The target was a transcriptional regulator from Azospirillum sp., possibly a single domain of it: MKDEALSMAISKAGGVTRLAEALGITTEAVYQWERCPQRRVLAVVAATGGKVKAYQLRPDLYPAPAPRKRRAPLDTPKQQSAQP

The starting binder was a nanobody of 125 residues: QVQLQESGGGLVQAGGSLRLSCAASGGTSVIYLRGWFRQAPGKEREFVAASFWSIGSTYYADSVRGRFTISRDNAKNTVYLEMNSLKPEDTAVYYCAALKSKYFGKDIGPERPFWGQGTQVTVSS

Computed backbone of the complex, before any changes:
Amino acid sequence: MKDEALSMAISKAGGVTRLAEALGITTEAVYQWERCPQRRVLAVVAATGGKVKAYQLRPDLYPAPAPRKRRAPLDTPKQQSAQP
Amino acid sequence: QVQLQESGGGLVQAGGSLRLSCAASGGTSVIYLRGWFRQAPGKEREFVAASFWSIGSTYYADSVRGRFTISRDNAKNTVYLEMNSLKPEDTAVYYCAALKSKYFGKDIGPERPFWGQGTQVTVSS
């Protein structure tokens, strides 16, 4: 079963043939992947034009971005204040 | 043990231009992809541009296509990112990345990407 992020990357790259050409590998190599190989992650990201992210393809190797601090105390929705 | 050193960052006004350089050393003859990623404060590191060494293909994020150009000088083991028509949203730390190819079948296992230390680009309004 192909990993969902890998399937999305194949779609965003324009299909298996386009992805294989971009990476300089065979379509058979891509068909055999169940998840994106470690050494191919950044190349696959590049082939999608960055539409699929490294942390989506291999979250074990590329942690997702940390959430920003909570919005409430420092979140200023509008700068309508005329305060000093 | 590939080492990457970025340079060329700085402060520039919107609409301006910069050229980033990424010099590679330490066993670089087998690098097959070199690229640029960037990370703005509070955001994830995102793809910018890449060049595949053996086939010469270049790829760009939609947000930079037409404004940025990746190029390389193989004799110097250096990749460049020419950035034109810069916008404030281009403000980020720019990281060079490299991937190794196989050594004539010797190094078949996966290897982790090599990253530079980053160079700051700040685009003011």
């Amino acid at each position: 079963m192909k990993d969902e992020a890998l399937s999305m990357a194949i779609s965003k790259a324009g299909g298996v043939t386009r992805l294989a050409e971009a990476l300089g590998i065979t379509t058979e190599a891509v068909y055999q992947w169940e998840r994106c190989p470690q050494r191919r992650v950044l190349a696959v990201v590049a082939a999608t034009g960055g539409k699929v992210k490294a942390y989506q393809l291999r979250p074990d190797l590329y942690p997702a971005p940390a959430p920003r601090k909570r919005r409430a105390p420092l979140d200023t929705p509008k700068q309508q204040s005329a305060q000093p | 043990q590939v080492q990457l050193q970025e340079s060329g960052g700085g402060l520039v006004q919107a609409g301006g231009s910069l050229r980033l350089s990424c010099a590679a050393s330490g066993g670089t003859s087998v690098i097959y992809l070199r690229g640029w990623f960037r990370q703005a404060p509070g955001k994830e590191r995102e793809f910018v541009a890449a060049s595949f060494w053996s086939i010469g293909s270049t790829y760009y994020a939609d947000s930079v296509r037409g404004r940025f150009t990746i190029s390389r000088d193989n004799a110097k083991n250096t990749v460049y990112l020419e950035m034109n028509s810069l916008k404030p949203e281009d403000t980020a730390v720019y990281y060079c990345a490299a991937l190794k190819s196989k050594y004539f079948g010797k190094d078949i296992g996966p290897e982790r990407p090599f990253w530079g230390q980053g160079t700051q680009v700040t685009v003011s309004s």

Residues are numbered sequentially along each chain, not by an antibody scheme. The site was mostly helical. Target L42, A43, A46 and A47 formed a nonpolar face, with A22 and L23 alongside and charged residues such as E21, R39, R40 and K51 around the edges. All structures and outcomes here are a model's predictions, and none was measured at the bench.

At the start, the binder touched target L42 with F37, L99, P113 and W115, and target A43 with Y32, L33, F52 and L99. Binder F47 and Y59 lay against target A46. Binder Y32 also made a hydrogen bond to target R40, and binder D62 formed a salt bridge with target K51. Each variant was built on the best design so far and compared with it, and mutations always refer to the binder.

E111V, in CDR3, left predicted binding about the same. The glutamate had only grazed target Q38 and R39, and the valine grazed Q38 alone. An acid near an arginine can look useful, but this one had formed no salt bridge, so there was probably little to lose. The starting design was kept.

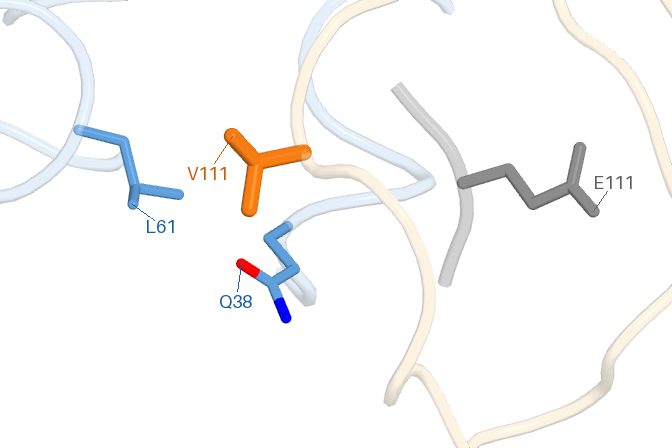
E111V near target Q38 and L61, with the old binder laid onto the new pose, the old side chain in gray, the new one in orange and target residues in blue. Each close-up shows one of several predicted models, with close polar atoms joined by dashes; the description keeps to bonds found in a majority of the models.

Y32R, in CDR1, was predicted to weaken binding greatly. The tyrosine had rested on target A43 and hydrogen-bonded to R40, whereas with arginine the model could not place the binder reliably. Losing the ring and bringing a positive charge toward target R39 and R40 could both have contributed. Y32 stayed.

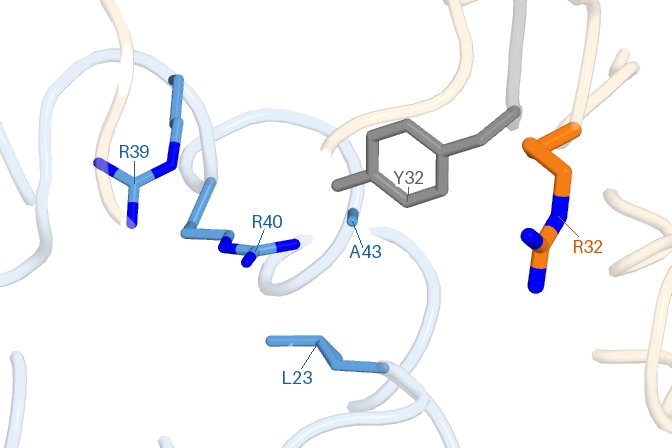
Y32R with target L23, R39, R40 and A43.

With A97E, at the base of CDR3, the modelled interface deteriorated sharply. The alanine had made no consistent contact with the target, yet the variant had no dependable pose. Lost contacts cannot explain this. Possibly a longer, charged side chain did not fit in this part of the nanobody and disturbed the neighbors that met target L42. The mutation was dropped.

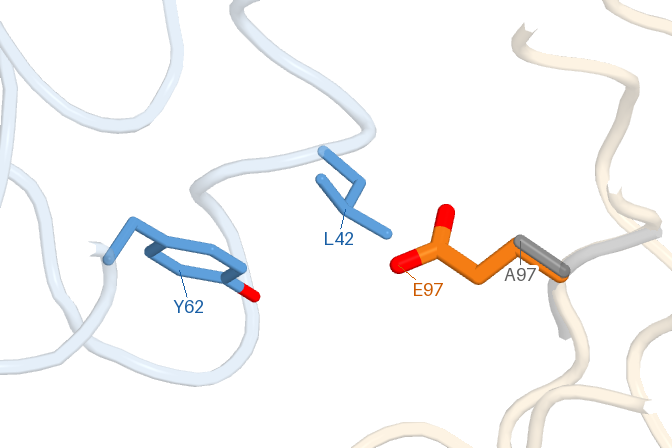
A97E near target L42 and Y62, with the variant laid onto the earlier design's pose.

F52G, in CDR2, made the modelled interaction weaker. The phenylalanine had spanned target A22, L23 and A43, and without it the binder's placement became uncertain. Alanines offer a low, nonpolar surface that a broad ring can cover, while glycine has no side chain to lay on it. F52 was retained.

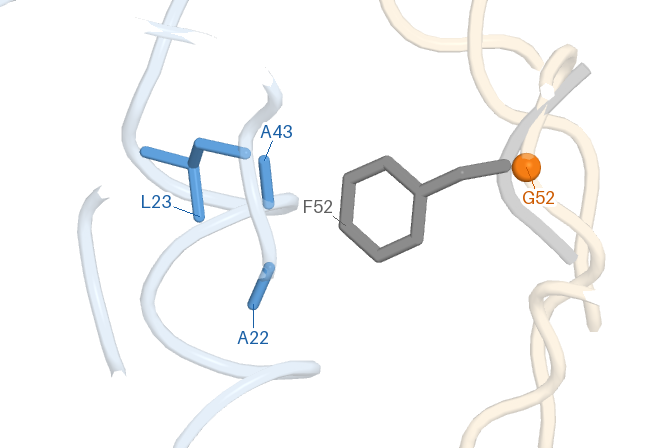
F52G with target A22, L23 and A43.

I55T, also in CDR2, was predicted to strengthen binding. Both the isoleucine and the threonine only brushed target E21 and A22, so the contacts do not account for the gain. A smaller, more polar side chain may suit a partly exposed position next to a glutamate. This variant became the best design so far.

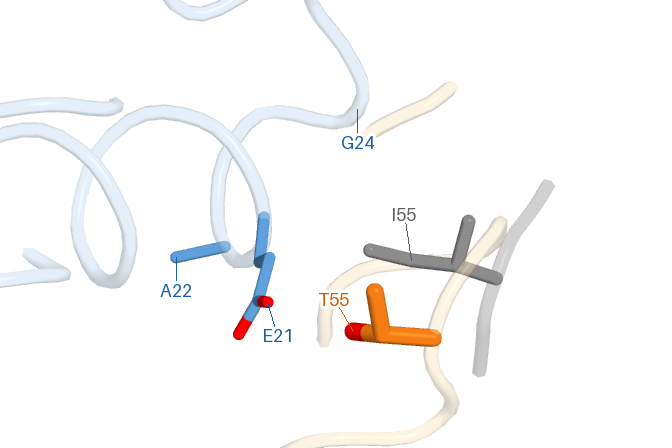
I55T beside target E21, A22 and G24.

The modelled interface improved with S57R/G109A/R112D. In CDR2, S57 had made no stable contact, while R57 formed a salt bridge with target E21 but also approached the like charge of R18. In CDR3, neither glycine nor alanine at 109 engaged the target. R112 had barely reached target Q38, whereas D112 formed a salt bridge with R39. The pose shifted, so that binder P110 settled against target R39 and R40 and binder Y32 left A43.

Swapping a positive charge for a negative one beside two target arginines makes chemical sense, but this variant alone could not apportion the credit. All three mutations were carried forward with I55T.

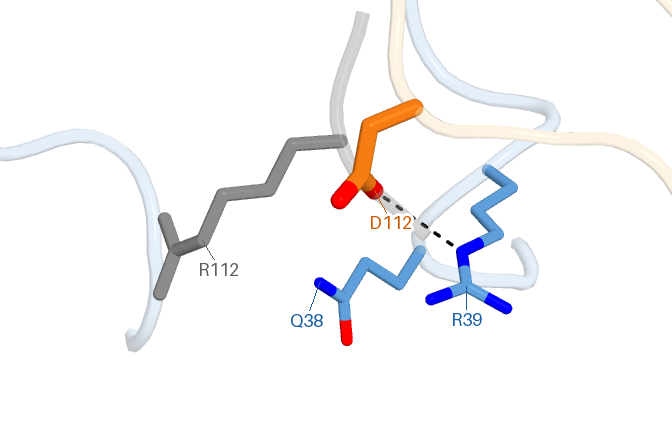
R112D with target Q38 and R39.

For F52M/Y59F/L99P, predicted binding was far weaker. F52 had by then covered target A22, L23, A43 and A46, and methionine reached only L23. F59 kept the tyrosine's contacts with A46 and A47 and added A22. In CDR3, L99 had bridged target L42 and A43, while proline held only L42. The binder adopted a different pose. Thinner coverage of the nonpolar face is a plausible cause, as is proline's restriction of the backbone, but no single mutation could be blamed. None was kept.

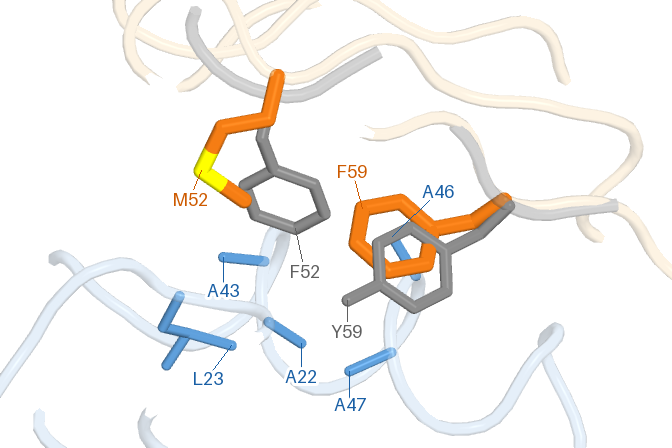
F52M and Y59F with target A22, L23, A43, A46 and A47, with the old binder laid onto the new pose.

K102S made no appreciable difference to the modelled interaction. Neither side chain at this CDR3 position had a lasting contact with the target. Binder Y32 regained its contact with target A43, without any clear benefit. The best design so far kept its lysine.

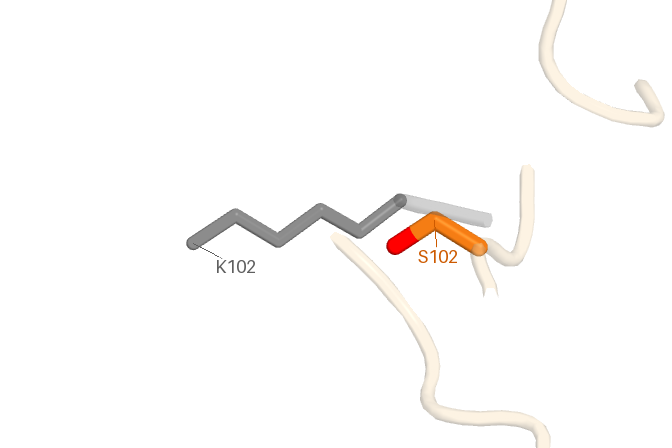
K102S, with no target residue near enough to be drawn.

The modelled interaction got stronger with V30G, in CDR1. Neither valine nor glycine steadily touched the target, but elsewhere binder Y32 returned to target A43 and binder S54 gained a hydrogen bond to the backbone of target E21. Glycine permits backbone angles that valine disfavors, so it may have let the neighboring loops settle better. The Y32 contact was probably not the whole explanation, since K102S had also restored it. V30G joined the best design so far.

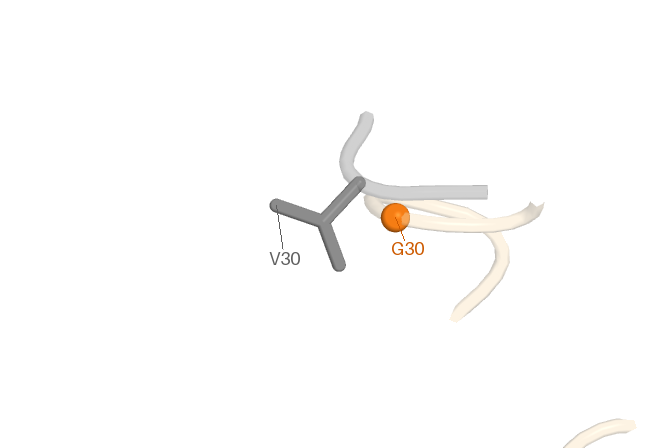
V30G, with no target residue within drawing range.

Y32F/R34M/P110E caused a large drop in predicted binding strength. Y32 had lain against target L23 and A43 and hydrogen-bonded to R40. Phenylalanine, lacking the hydroxyl, kept only A43. Position 34 in CDR1 had no regular target contact before or after. E110 preserved the proline's contacts with target R39 and R40, and added a backbone hydrogen bond to R39 and a salt bridge with R40.

New polar contacts were thus no guarantee of a better design. The missing hydroxyl, the loss of proline's rigidity or an internal role for R34 could each have mattered, and the variant was discarded.

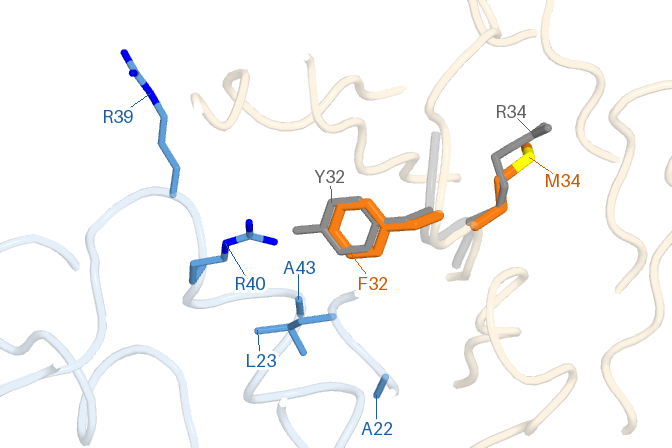
Y32F and R34M with target A22, L23, R39, R40 and A43.

F52W/G105N/K106N was predicted to weaken binding. Tryptophan kept the phenylalanine's contacts with target A22, A46 and A47 and added a hydrogen bond to the backbone of A22, but it lost A43. In CDR3, G105 and K106 had skimmed target G24, I25 and T26, and the asparagines made no steady contact. Binder L33 also lost A43, and binder S54 lost its hydrogen bonds to the backbone of target E21 and A22. The larger ring may have displaced its neighbors, though the CDR3 mutations could have been responsible too. The set was not adopted.

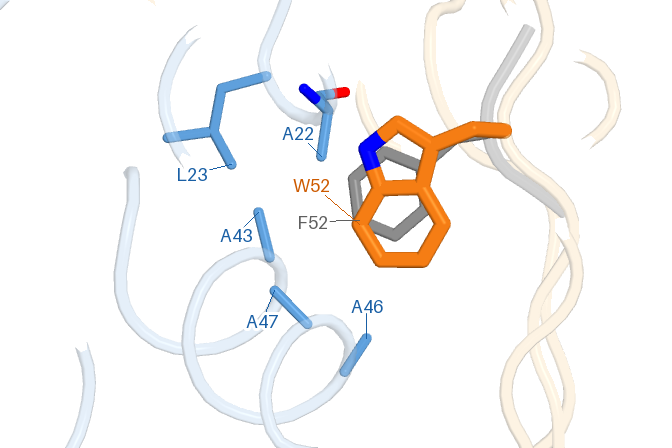
F52W with target A22, L23, A43, A46 and A47.

The modelled interface deteriorated greatly with F104G/G105A/D112T, all in CDR3. F104 had not engaged the target and G105 had only skimmed G24, I25 and T26, and neither replacement made a stable contact. Threonine at 112 gave up the salt bridge with target R39, and binder P110 lost R40. The missing charge was the most visible cause, but removing a large ring and a flexible glycine might also have reshaped the loop. All three were rejected.

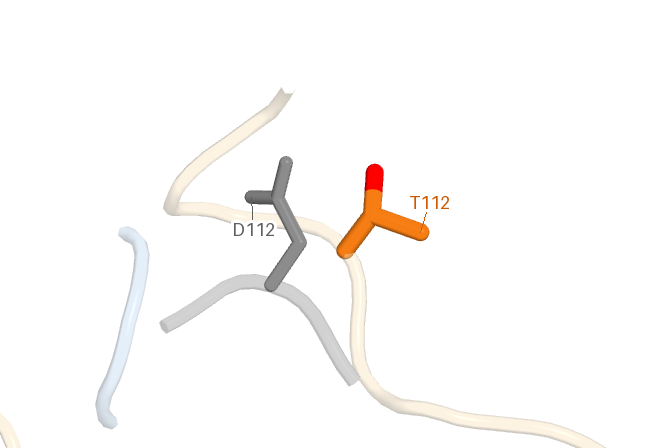
D112T, with the old binder laid onto the new pose and no target residue close enough to be drawn.

Y32D made the modelled interaction much weaker. Aspartate might have been expected to pair with target R40, but it held none of the tyrosine's contacts with L23, A43 or R40. The pose shifted. Binder L33 and F37 picked up target L42 and V45, respectively, while binder F52 lost A47 and S54 lost both backbone hydrogen bonds. With either charge unfavorable here, the position appeared to need tyrosine's combination of reach, a flat ring and a polar tip. Y32 again stayed.

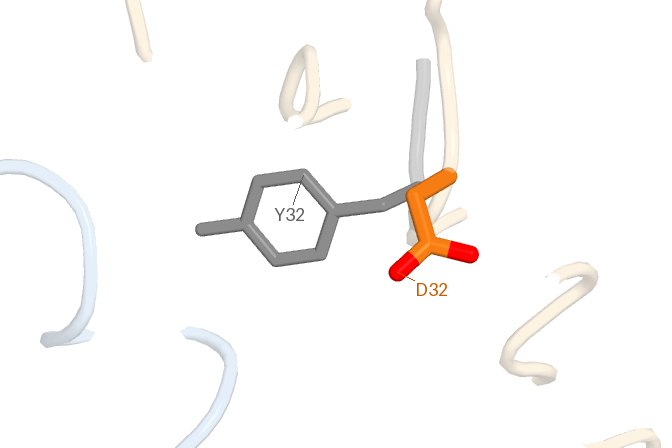
Y32D, with the old binder laid onto the new pose and no target residue near enough to appear.

D112G was predicted to weaken binding. The salt bridge with target R39 disappeared, and binder R57 also came away from target R18. Because this mutation stood alone, it supported a real contribution from the aspartate in the model, although glycine may also have loosened the loop. Its effect was smaller than that of F104G/G105A/D112T, so the salt bridge probably explained only part of that result. D112 was retained.

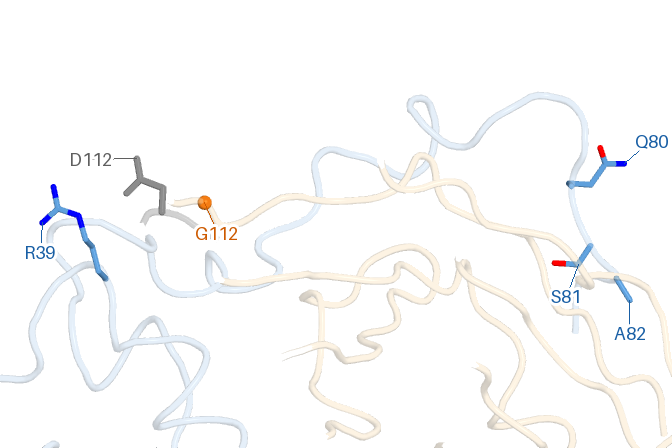
D112G with target R39, Q80, S81 and A82.

With R57I, the modelled interface was essentially no better or worse. By this stage the arginine no longer paired with target E21, and instead lay against R18, close to its like charge. Isoleucine made no consistent contact. Losing some packing may have been offset by relief from repulsion, or the position may simply have contributed little. R57 remained.

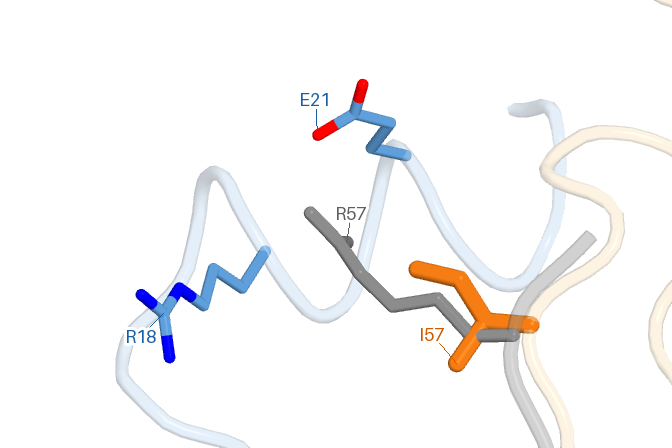
R57I near target R18 and E21.

P113R, in CDR3, sharply weakened predicted binding. The proline had been one of the side chains gathered around target L42. Arginine traded that contact for a hydrogen bond to target Y62, and binder P110 lost R40. A compact, rigid residue probably served both to cover the leucine and to hold this stretch of loop in place, and one hydrogen bond did not compensate. The proline was kept.

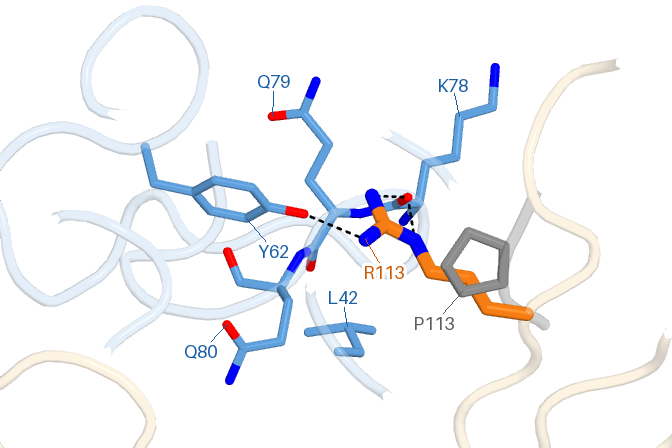
P113R with target L42, Y62, K78, Q79 and Q80.

K106Y left the modelled interaction about as strong as before. The lysine had lightly touched target G24, I25 and T26, and the tyrosine rested against T26. An extra contact on this peripheral target loop apparently counted for little, and the mutation was not carried forward.

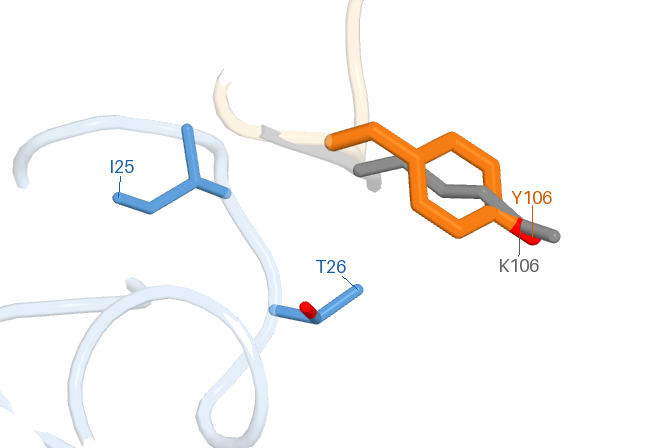
K106Y beside target I25 and T26.

The best design overall was V30G/I55T/S57R/G109A/R112D. The model was confident in its interface and predicted much stronger binding than for the starting nanobody.

Its sequence was: QVQLQESGGGLVQAGGSLRLSCAASGGTSGIYLRGWFRQAPGKEREFVAASFWSTGRTYYADSVRGRFTISRDNAKNTVYLEMNSLKPEDTAVYYCAALKSKYFGKDIAPEDPFWGQGTQVTVSS

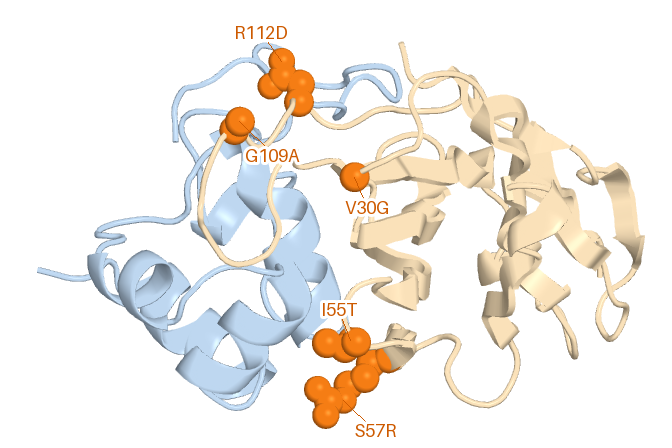
The whole final complex, with the target in pale blue, the binder in pale orange and the side chains that differ from the start as orange spheres.

Against this target, the predictions favored close, nonpolar coverage of the helical face. Target L42 was met by binder F37, L99, P113 and W115, and the alanine-rich surface by Y32, L33, F47, F52 and Y59. Single mutations gave the clearest support for tyrosine at 32, which also hydrogen-bonded to target R40, for a sizeable side chain such as phenylalanine at 52, and for proline at 113. The other contacts on this face persisted but were not tested individually.

At the rim, the predictions favored an acid at binder 112 opposite target R39, the small polar threonine at 55 beside target E21, and glycine at 30, which probably acted through loop shape. Binder D62 kept its salt bridge with target K51, and S54 bonded to the backbone of target E21 and A22, though neither was mutated. Positions 57, 102, 106 and 111 tolerated the substitutions tried. The changes to avoid, according to the model, were either charge at 32, glutamate in place of the small A97, removal of the side chain at 52 or 112, and giving up the packing of P113 on target L42 for a polar contact farther out.